Substitutions in a minibinder against a Sphingomonas SgcJ/EcaC family oxidoreductase

The target was an SgcJ/EcaC family oxidoreductase from Sphingomonas: MIDRAAADALCAALTAAWNAGDGDAFAAVFSPQADFVNVLGHHACGRDEIAAGHRGIFESVYKGSRNRFSVQDLRDLGGLALMHVKASLDVAEGPMAGAHEALMSVIVDDRDGEPCIVALHNTFVREMPDLKRS

The starting minibinder was: MKSLEEEVEEIHRAFERAFEAAVRALAEELGRPLSEEEYNSLKGYMQDLFLRMTYRVARRRGEKGFARFIA

Folding the sequences together gives this model.
Amino acid sequence: MIDRAAADALCAALTAAWNAGDGDAFAAVFSPQADFVNVLGHHACGRDEIAAGHRGIFESVYKGSRNRFSVQDLRDLGGLALMHVKASLDVAEGPMAGAHEALMSVIVDDRDGEPCIVALHNTFVREMPDLKRS
Amino acid sequence: MKSLEEEVEEIHRAFERAFEAAVRALAEELGRPLSEEEYNSLKGYMQDLFLRMTYRVARRRGEKGFARFIA
């Protein structure tokens, strides 16, 4: 079963790949048939689609952005593990400029001793401000 | 016909104009300017809508245009 250090290493690999703008390195963390659901509800099926999608955003809306992926919790599912991962995304310019927080539910397979992500579901975390009168 | 990039930029400018007008109206209603935190929180919702609109535009232009906006 994957331990916290291995989960942290998966997140570190995602972080390094994102910050290098390297969609192929990002996708390499996933299994060949992995499922990735993005913040828009689009489903990328398999490592090749995950790679292509990330290359695309690194050339467009998230070009030059920085991200940090961190494990929030990790739970054993008997041969698989569930982790929730927080992403802190900073975009310098363009229509998505600003700081964005995301939360991902992630299924990890460690049965071969080489952990990989087999499923990931991503969402932006947004909070409506209180907007109290002056 | 406009390129995808031109259409996306037009949508972006329109959303920026609409958002700034809404922020101004809201500040007037509240009797104060929004704080940076309040402004940024509301802008995030506008950016979600912007992404969803551009996703639909890109999808209409085929899989290659669409691939540039997935992740």

All structures and effects on binding described here were predicted by computer, not measured.

The first mutant carried L51G, I70G and A71D, and its modelled interaction was much weaker than that of the starting design, the initial baseline. The binder's Leu51 had rested on target Met96, Ile70 on target His42, and Ala71 on target His54 and Ile57. The mutant could not be placed reliably, plausibly because glycines and a charge had replaced these nonpolar side chains.

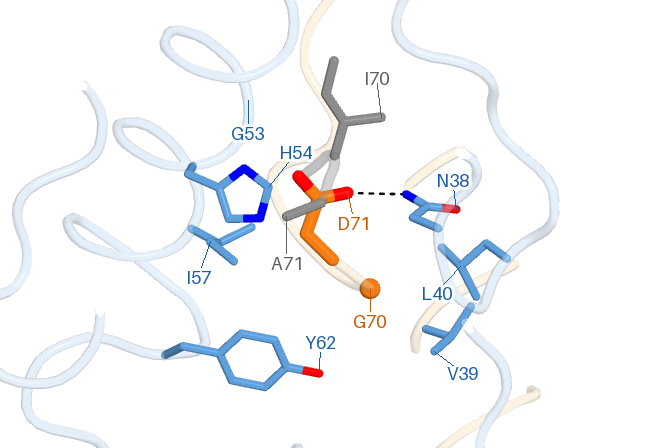
A71D and I70G, with old side chains in gray, new ones in orange, and target residues including Val39, His54 and Ile57 in blue. These views use one predicted model apiece and draw its polar contacts as dashes; the discussion ignores those that don't recur across predictions.

Combining E38S, Q47R, D48H and A71V also weakened the modelled interaction greatly. In the binder's second helix, Glu38 had touched target Pro129 and Leu131, Gln47 had hydrogen-bonded to the backbone of target Pro95 and Ala97, and Asp48 had formed a salt bridge with target Arg126. Disrupting those polar pairings may have hurt, but no trustworthy complex emerged to show it.

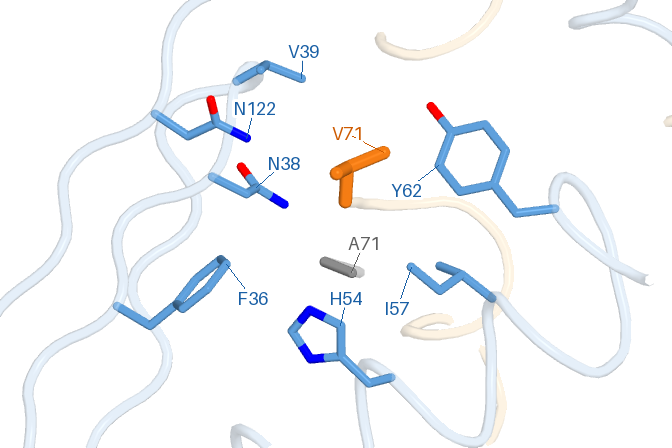
A71V with target Val39, His54, Ile57 and Tyr62.

With L26V, L51F and R68L, the modelled interaction got weaker. The binder's Phe51 reached beyond target Met96 to Leu40, Val61 and Phe124, and Leu68 kept the backbone hydrogen bond to target Ser60. However, the shorter Val26 only grazed target Leu131, and binder Leu30 lost its backbone bond with target Ser134. Loosening at the target's C-terminal tail may have outweighed the extra aromatic packing.

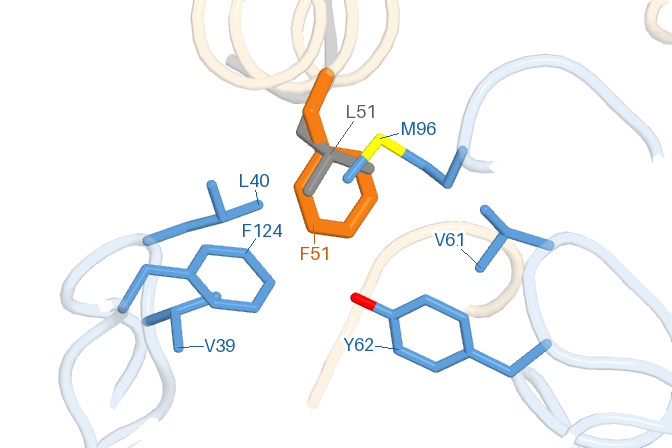
L51F among target Leu40, Val61, Met96 and Phe124.

Next came L30Y, Q47L and F50L, which left the modelled interaction far weaker. In the baseline, Leu30 had lain against target Leu131 and Arg133, and Phe50 against target Pro95. A leucine side chain cannot make the hydrogen bonds of binder Gln47, which offered one possible reason why no dependable binding mode was found.

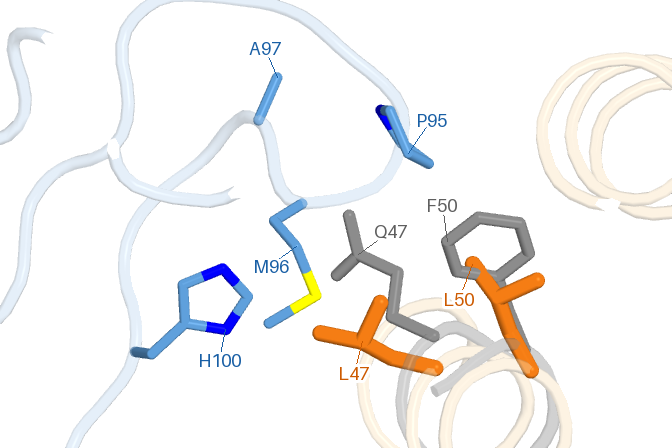
Q47L and F50L near target Pro95, Met96 and Ala97.

H12N, L26I and Y45R together produced a much weaker modelled interaction. The binder's Asn12 still met target Pro95, but Ile26 hardly reached target Leu131. Binder Tyr45 had lain along target Arg126, Glu127 and Met128, bonding to the backbone at both ends of that stretch. Arginine lost the Met128 bond and the Glu127 packing, suggesting that a flat ring suited this loop better than a flexible cation.

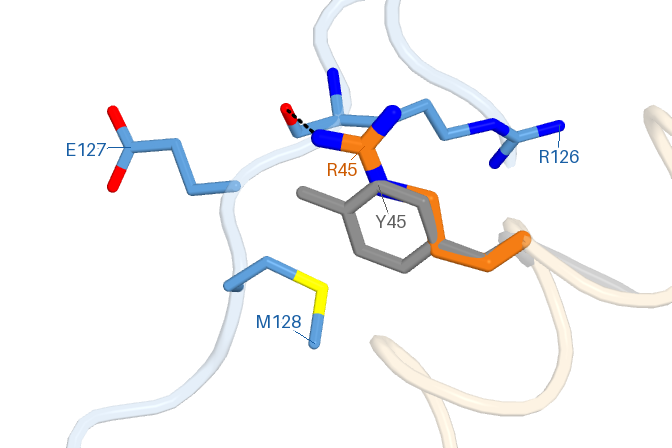
Y45R beside target Arg126, Glu127 and Met128.

A mutant with E29Q, L30Y and R52D showed a large weakening of the modelled interaction. The binder's Glu29 had held target Arg133 through a salt bridge and a backbone hydrogen bond, and neutral Gln29 kept neither. Binder Tyr30 merely brushed target Leu131, while Asp52 lacked the old arginine's bond to the backbone of target Val39. Much of the hold on the target's tail was gone, which probably contributed.

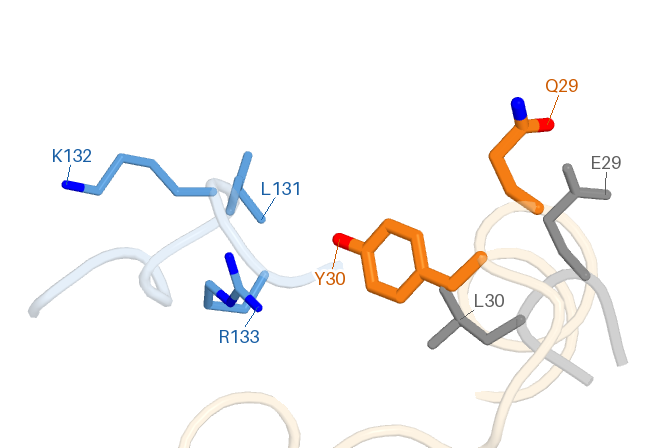
L30Y and E29Q with target Leu131, Lys132 and Arg133.

After H12Q, E29K and Q47I, the modelled interaction was again far weaker. No reliable arrangement was predicted, leaving only chemical inference. Lysine put a positive charge where the binder had paired with target Arg133, and isoleucine removed the amide that had bonded to the backbone of target Pro95 and Ala97.

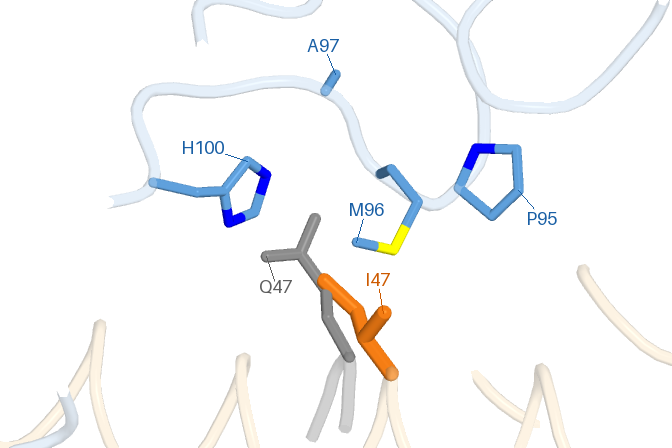
Q47I near target Pro95, Met96, Ala97 and His100.

L30A, E38V and F50L made the modelled interaction much weaker. The binder's Leu50 still sat on target Pro95, but Ala30 had no lasting contact and Val38 only skimmed target Pro129 to Leu131. The unchanged binder residues Glu29 and Arg32 also lost their bonds to target Arg133 and Lys132, hinting that nearby packing held the tail in position for its polar partners.

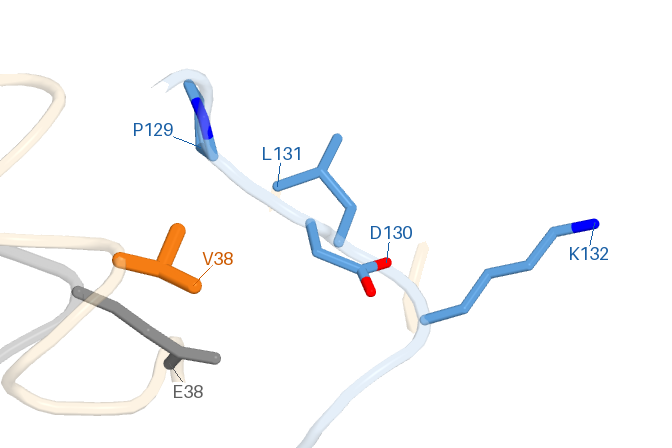
E38V alongside target Pro129, Asp130, Leu131 and Lys132.

For R32Y, F66K and A71R, the result was a far weaker modelled interaction. The binder shifted, and none of the new residues engaged the target steadily. Binder Phe66 had not done so either, but Arg32 had bonded to the backbone of target Lys132, and Ala71 had fitted against target His54 and Ile57. Binder Glu29 lost its salt bridge too, so the damage seemed to span both ends of the interface.

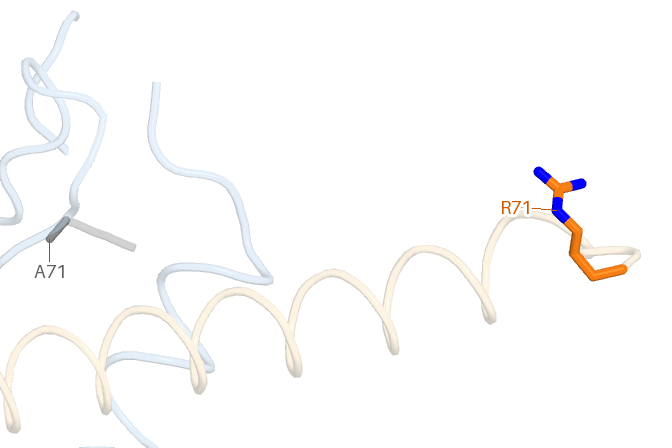
A71R, with the old binder laid onto the new pose and no target residue close enough to draw.

F50W, T54A, I70V and A71P made the modelled interaction stronger, and this mutant became the baseline. The larger ring of binder Trp50 covered target Met96 as well as Pro95, while Val70 traded target His42 for Asn38 and Leu40. Binder Pro71 left the alanine's partners and settled against target Val39, Tyr62 and Phe124, forming a backbone-to-backbone hydrogen bond with Val39. Position 54 had no stable contact before or after.

Elsewhere, binder His12 gained a hydrogen bond to target Pro95 and Phe69 to target Tyr62, although Arg52 lost its bond to target Val39. Proline may have stiffened the binder's end in a shape suited to this hydrophobic patch, but its effect could not be separated from the other substitutions.

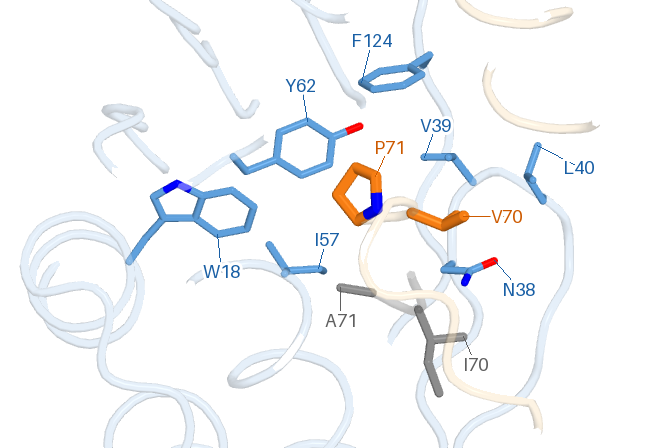
A71P and I70V among target Asn38, Val39, Leu40, Tyr62 and Phe124.

On this new baseline, E5R, E29W, L42Q and Y45Q weakened the modelled interaction greatly. The binder's Arg5 gained a bond to the backbone of target Glu59. However, Trp29 lost target Arg133, Gln42 lost target Pro129, and Gln45 retained only glancing contact with target Glu127 and Met128. The new bond apparently could not make up for the missing charge pair and nonpolar packing.

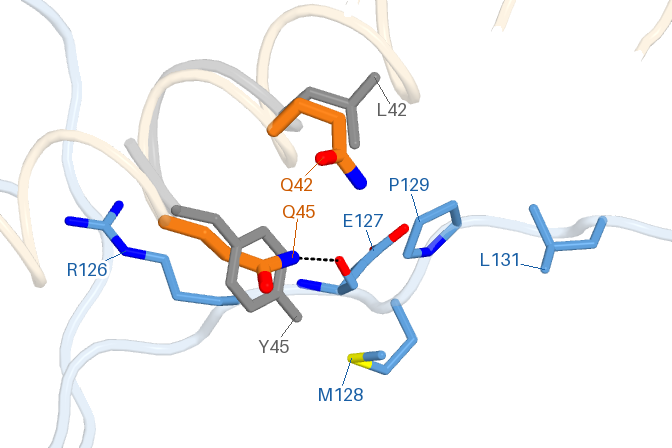
Y45Q and L42Q with target Arg126 through Pro129 and Leu131.

With E9D, L26M, L42F and R68M, the modelled interaction came out weaker. The binder's Phe42 spread from target Pro129 onto Met128 and Leu131, but Met26 scarcely met Leu131 and Asp9 lost a faint contact with target Pro95. Binder Met68 gave up the arginine's contacts with target Gly56 and Ser60 and only brushed Ile57. Again, a larger aromatic side chain seemed unable to offset losses elsewhere.

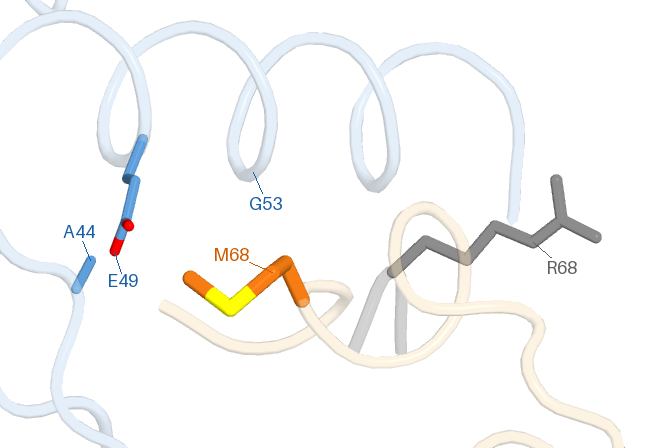
R68M with target Ala44, Glu49 and Gly53, the old binder laid onto the new pose.

Introducing H12M, E29Y and F66N gave a much weaker modelled interaction. The binder's Met12 touched target Pro95 and Met96 without histidine's hydrogen bond, and Tyr29 stayed on target Arg133 without the salt bridge. Binder Asn66 lost the phenylalanine's contact with target Ala44. The whole binder also moved, taking Trp50 off target Pro95 and Met96, which may have added to the cost.

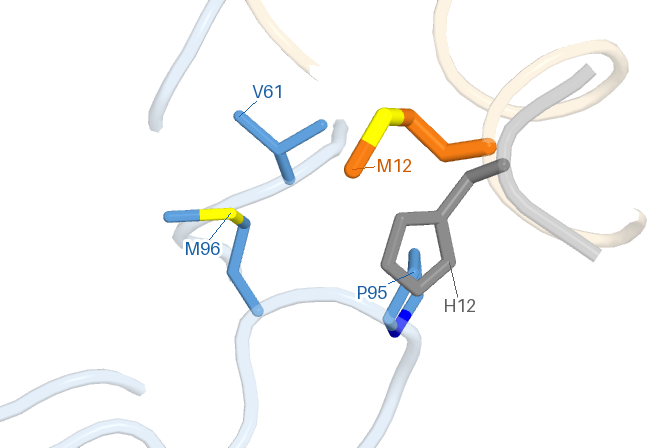
H12M with target Val61, Pro95 and Met96, the old binder laid onto the new pose.

E9M, E29D, L30Q and L42D likewise left the modelled interaction far weaker. The binder's Met9 sat more firmly on target Pro95, but Asp29 and Gln30 let go of the target's tail, and Asp42 hardly reached target Pro129. Keeping a negative charge at position 29 was not enough here, perhaps because aspartate was too short or because the neighboring leucines had become polar.

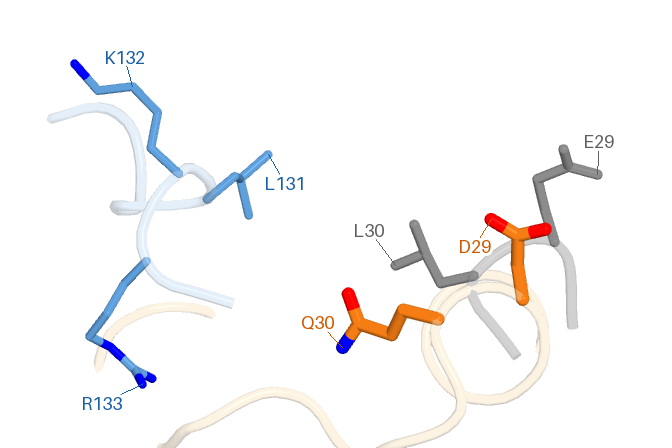
L30Q and E29D near target Leu131, Lys132 and Arg133.

With L30I, Y55F and G65N, the modelled interaction got stronger, and all three were carried into the baseline. The binder's Ile30 preserved leucine's packing against target Leu131 and Arg133 and its backbone bond with Ser134. Binder Phe55, lacking the tyrosine hydroxyl, touched target Leu40 as well as His42. Asn65 bonded to the backbone of target Ala52, where glycine had made no lasting contact. Binder Glu29 and Leu34 also gained packing on target Arg133 and Leu131, respectively. The benefit plausibly came from adding contacts while preserving the existing ones.

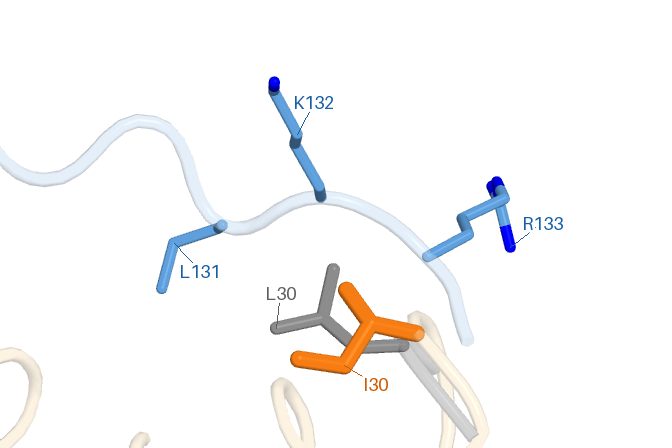
L30I beside target Leu131, Lys132 and Arg133.

E29N, R68Y and P71S made the modelled interaction much weaker than this baseline. They removed the charge facing target Arg133, the arginine lying on target Gly56 and Ser60, and the proline ring against target Val39, Tyr62 and Phe124. Any of these losses might have explained why the binder could no longer be positioned with confidence.

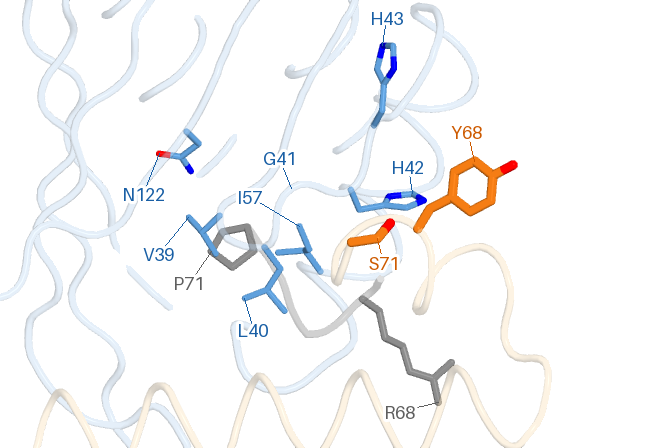
P71S and R68Y with target Val39, Leu40, His42 and Ile57, the mutant laid onto the baseline's pose.

The combination G44Y, W50I and F66Y weakened the modelled interaction sharply. The binder's Tyr44 gained contacts with target Ala99 and His100, and Tyr66 added a hydrogen bond to target His42. Against that, Ile50 kept only a trace of tryptophan's packing at target Pro95, and binder Tyr45 lost its bond to target Arg126. Losing the large ring may have mattered, but these mixed changes did not fully explain the size of the drop.

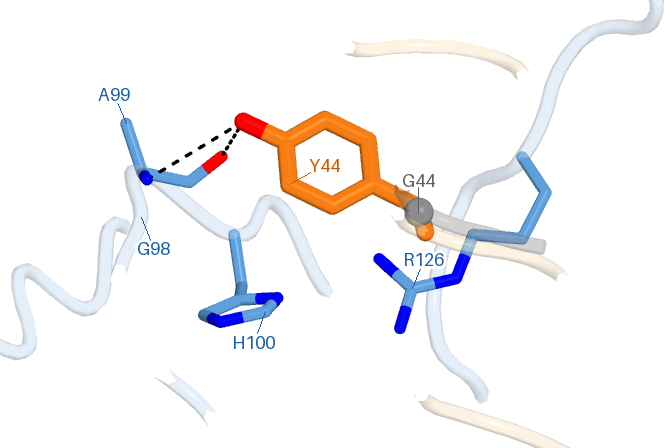
G44Y near target Gly98, Ala99, His100 and Arg126.

E38F, K43P, Q47V and N65K yielded a far weaker modelled interaction, and no credible complex was predicted. The amides of binder Gln47 and Asn65, both bonded to target backbone, were gone, and a bulky ring replaced Glu38 beside target Pro129 and Leu131. Binder Lys43 had made no stable contact, but proline there could have distorted the second helix.

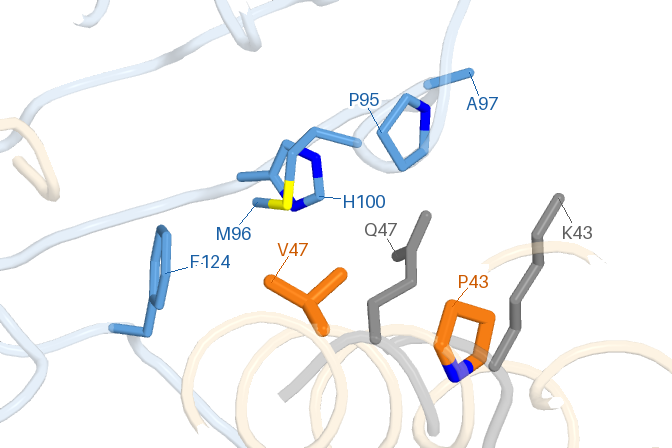
Q47V and K43P with target Pro95, Met96, Ala97 and His100.

The best design overall carried L30I, F50W, T54A, Y55F, G65N, I70V and A71P, and its modelled interaction was much stronger than the starting design's. Its sequence was: MKSLEEEVEEIHRAFERAFEAAVRALAEEIGRPLSEEEYNSLKGYMQDLWLRMAFRVARRRGEKNFARFVP

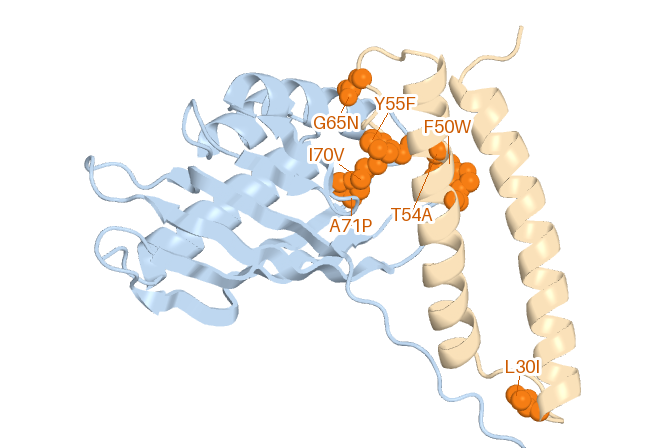
The final complex, with the target in pale blue, the binder in pale orange, and side chains that differ from the start as orange spheres.

Because every mutant combined several substitutions, the preferences at single positions remained inferences. Above all, the predictions favored holding the target's tail from Arg126 to Ser134. On the binder, that meant acidic Glu29 and Asp48 opposite target Arg133 and Arg126, aromatic Tyr45 along the target backbone, and Arg32 bonded to target Lys132. It also meant aliphatic side chains at Leu26, Ile30 (or leucine) and Leu42, which joined Glu38 around target Pro129 and Leu131.

At the target's Pro95 to Ala97 loop, the predictions favored hydrogen bonding from binder His12 and Gln47 beside a large aromatic residue, Trp50. Around target Val39, Leu40 and Tyr62, they favored nonpolar Phe55, Val70 and Pro71 on the binder, with Asn65 and Arg68 reaching target Ala52 and Ser60.

The predictions disfavored every mutant that replaced binder Glu29, Tyr45 or Gln47. They also went against those with a small, polar or aromatic residue at position 30, a polar one at 42, an aliphatic one at 50, or a charged one at 71. New contacts were best added with the hold on the target's tail left intact.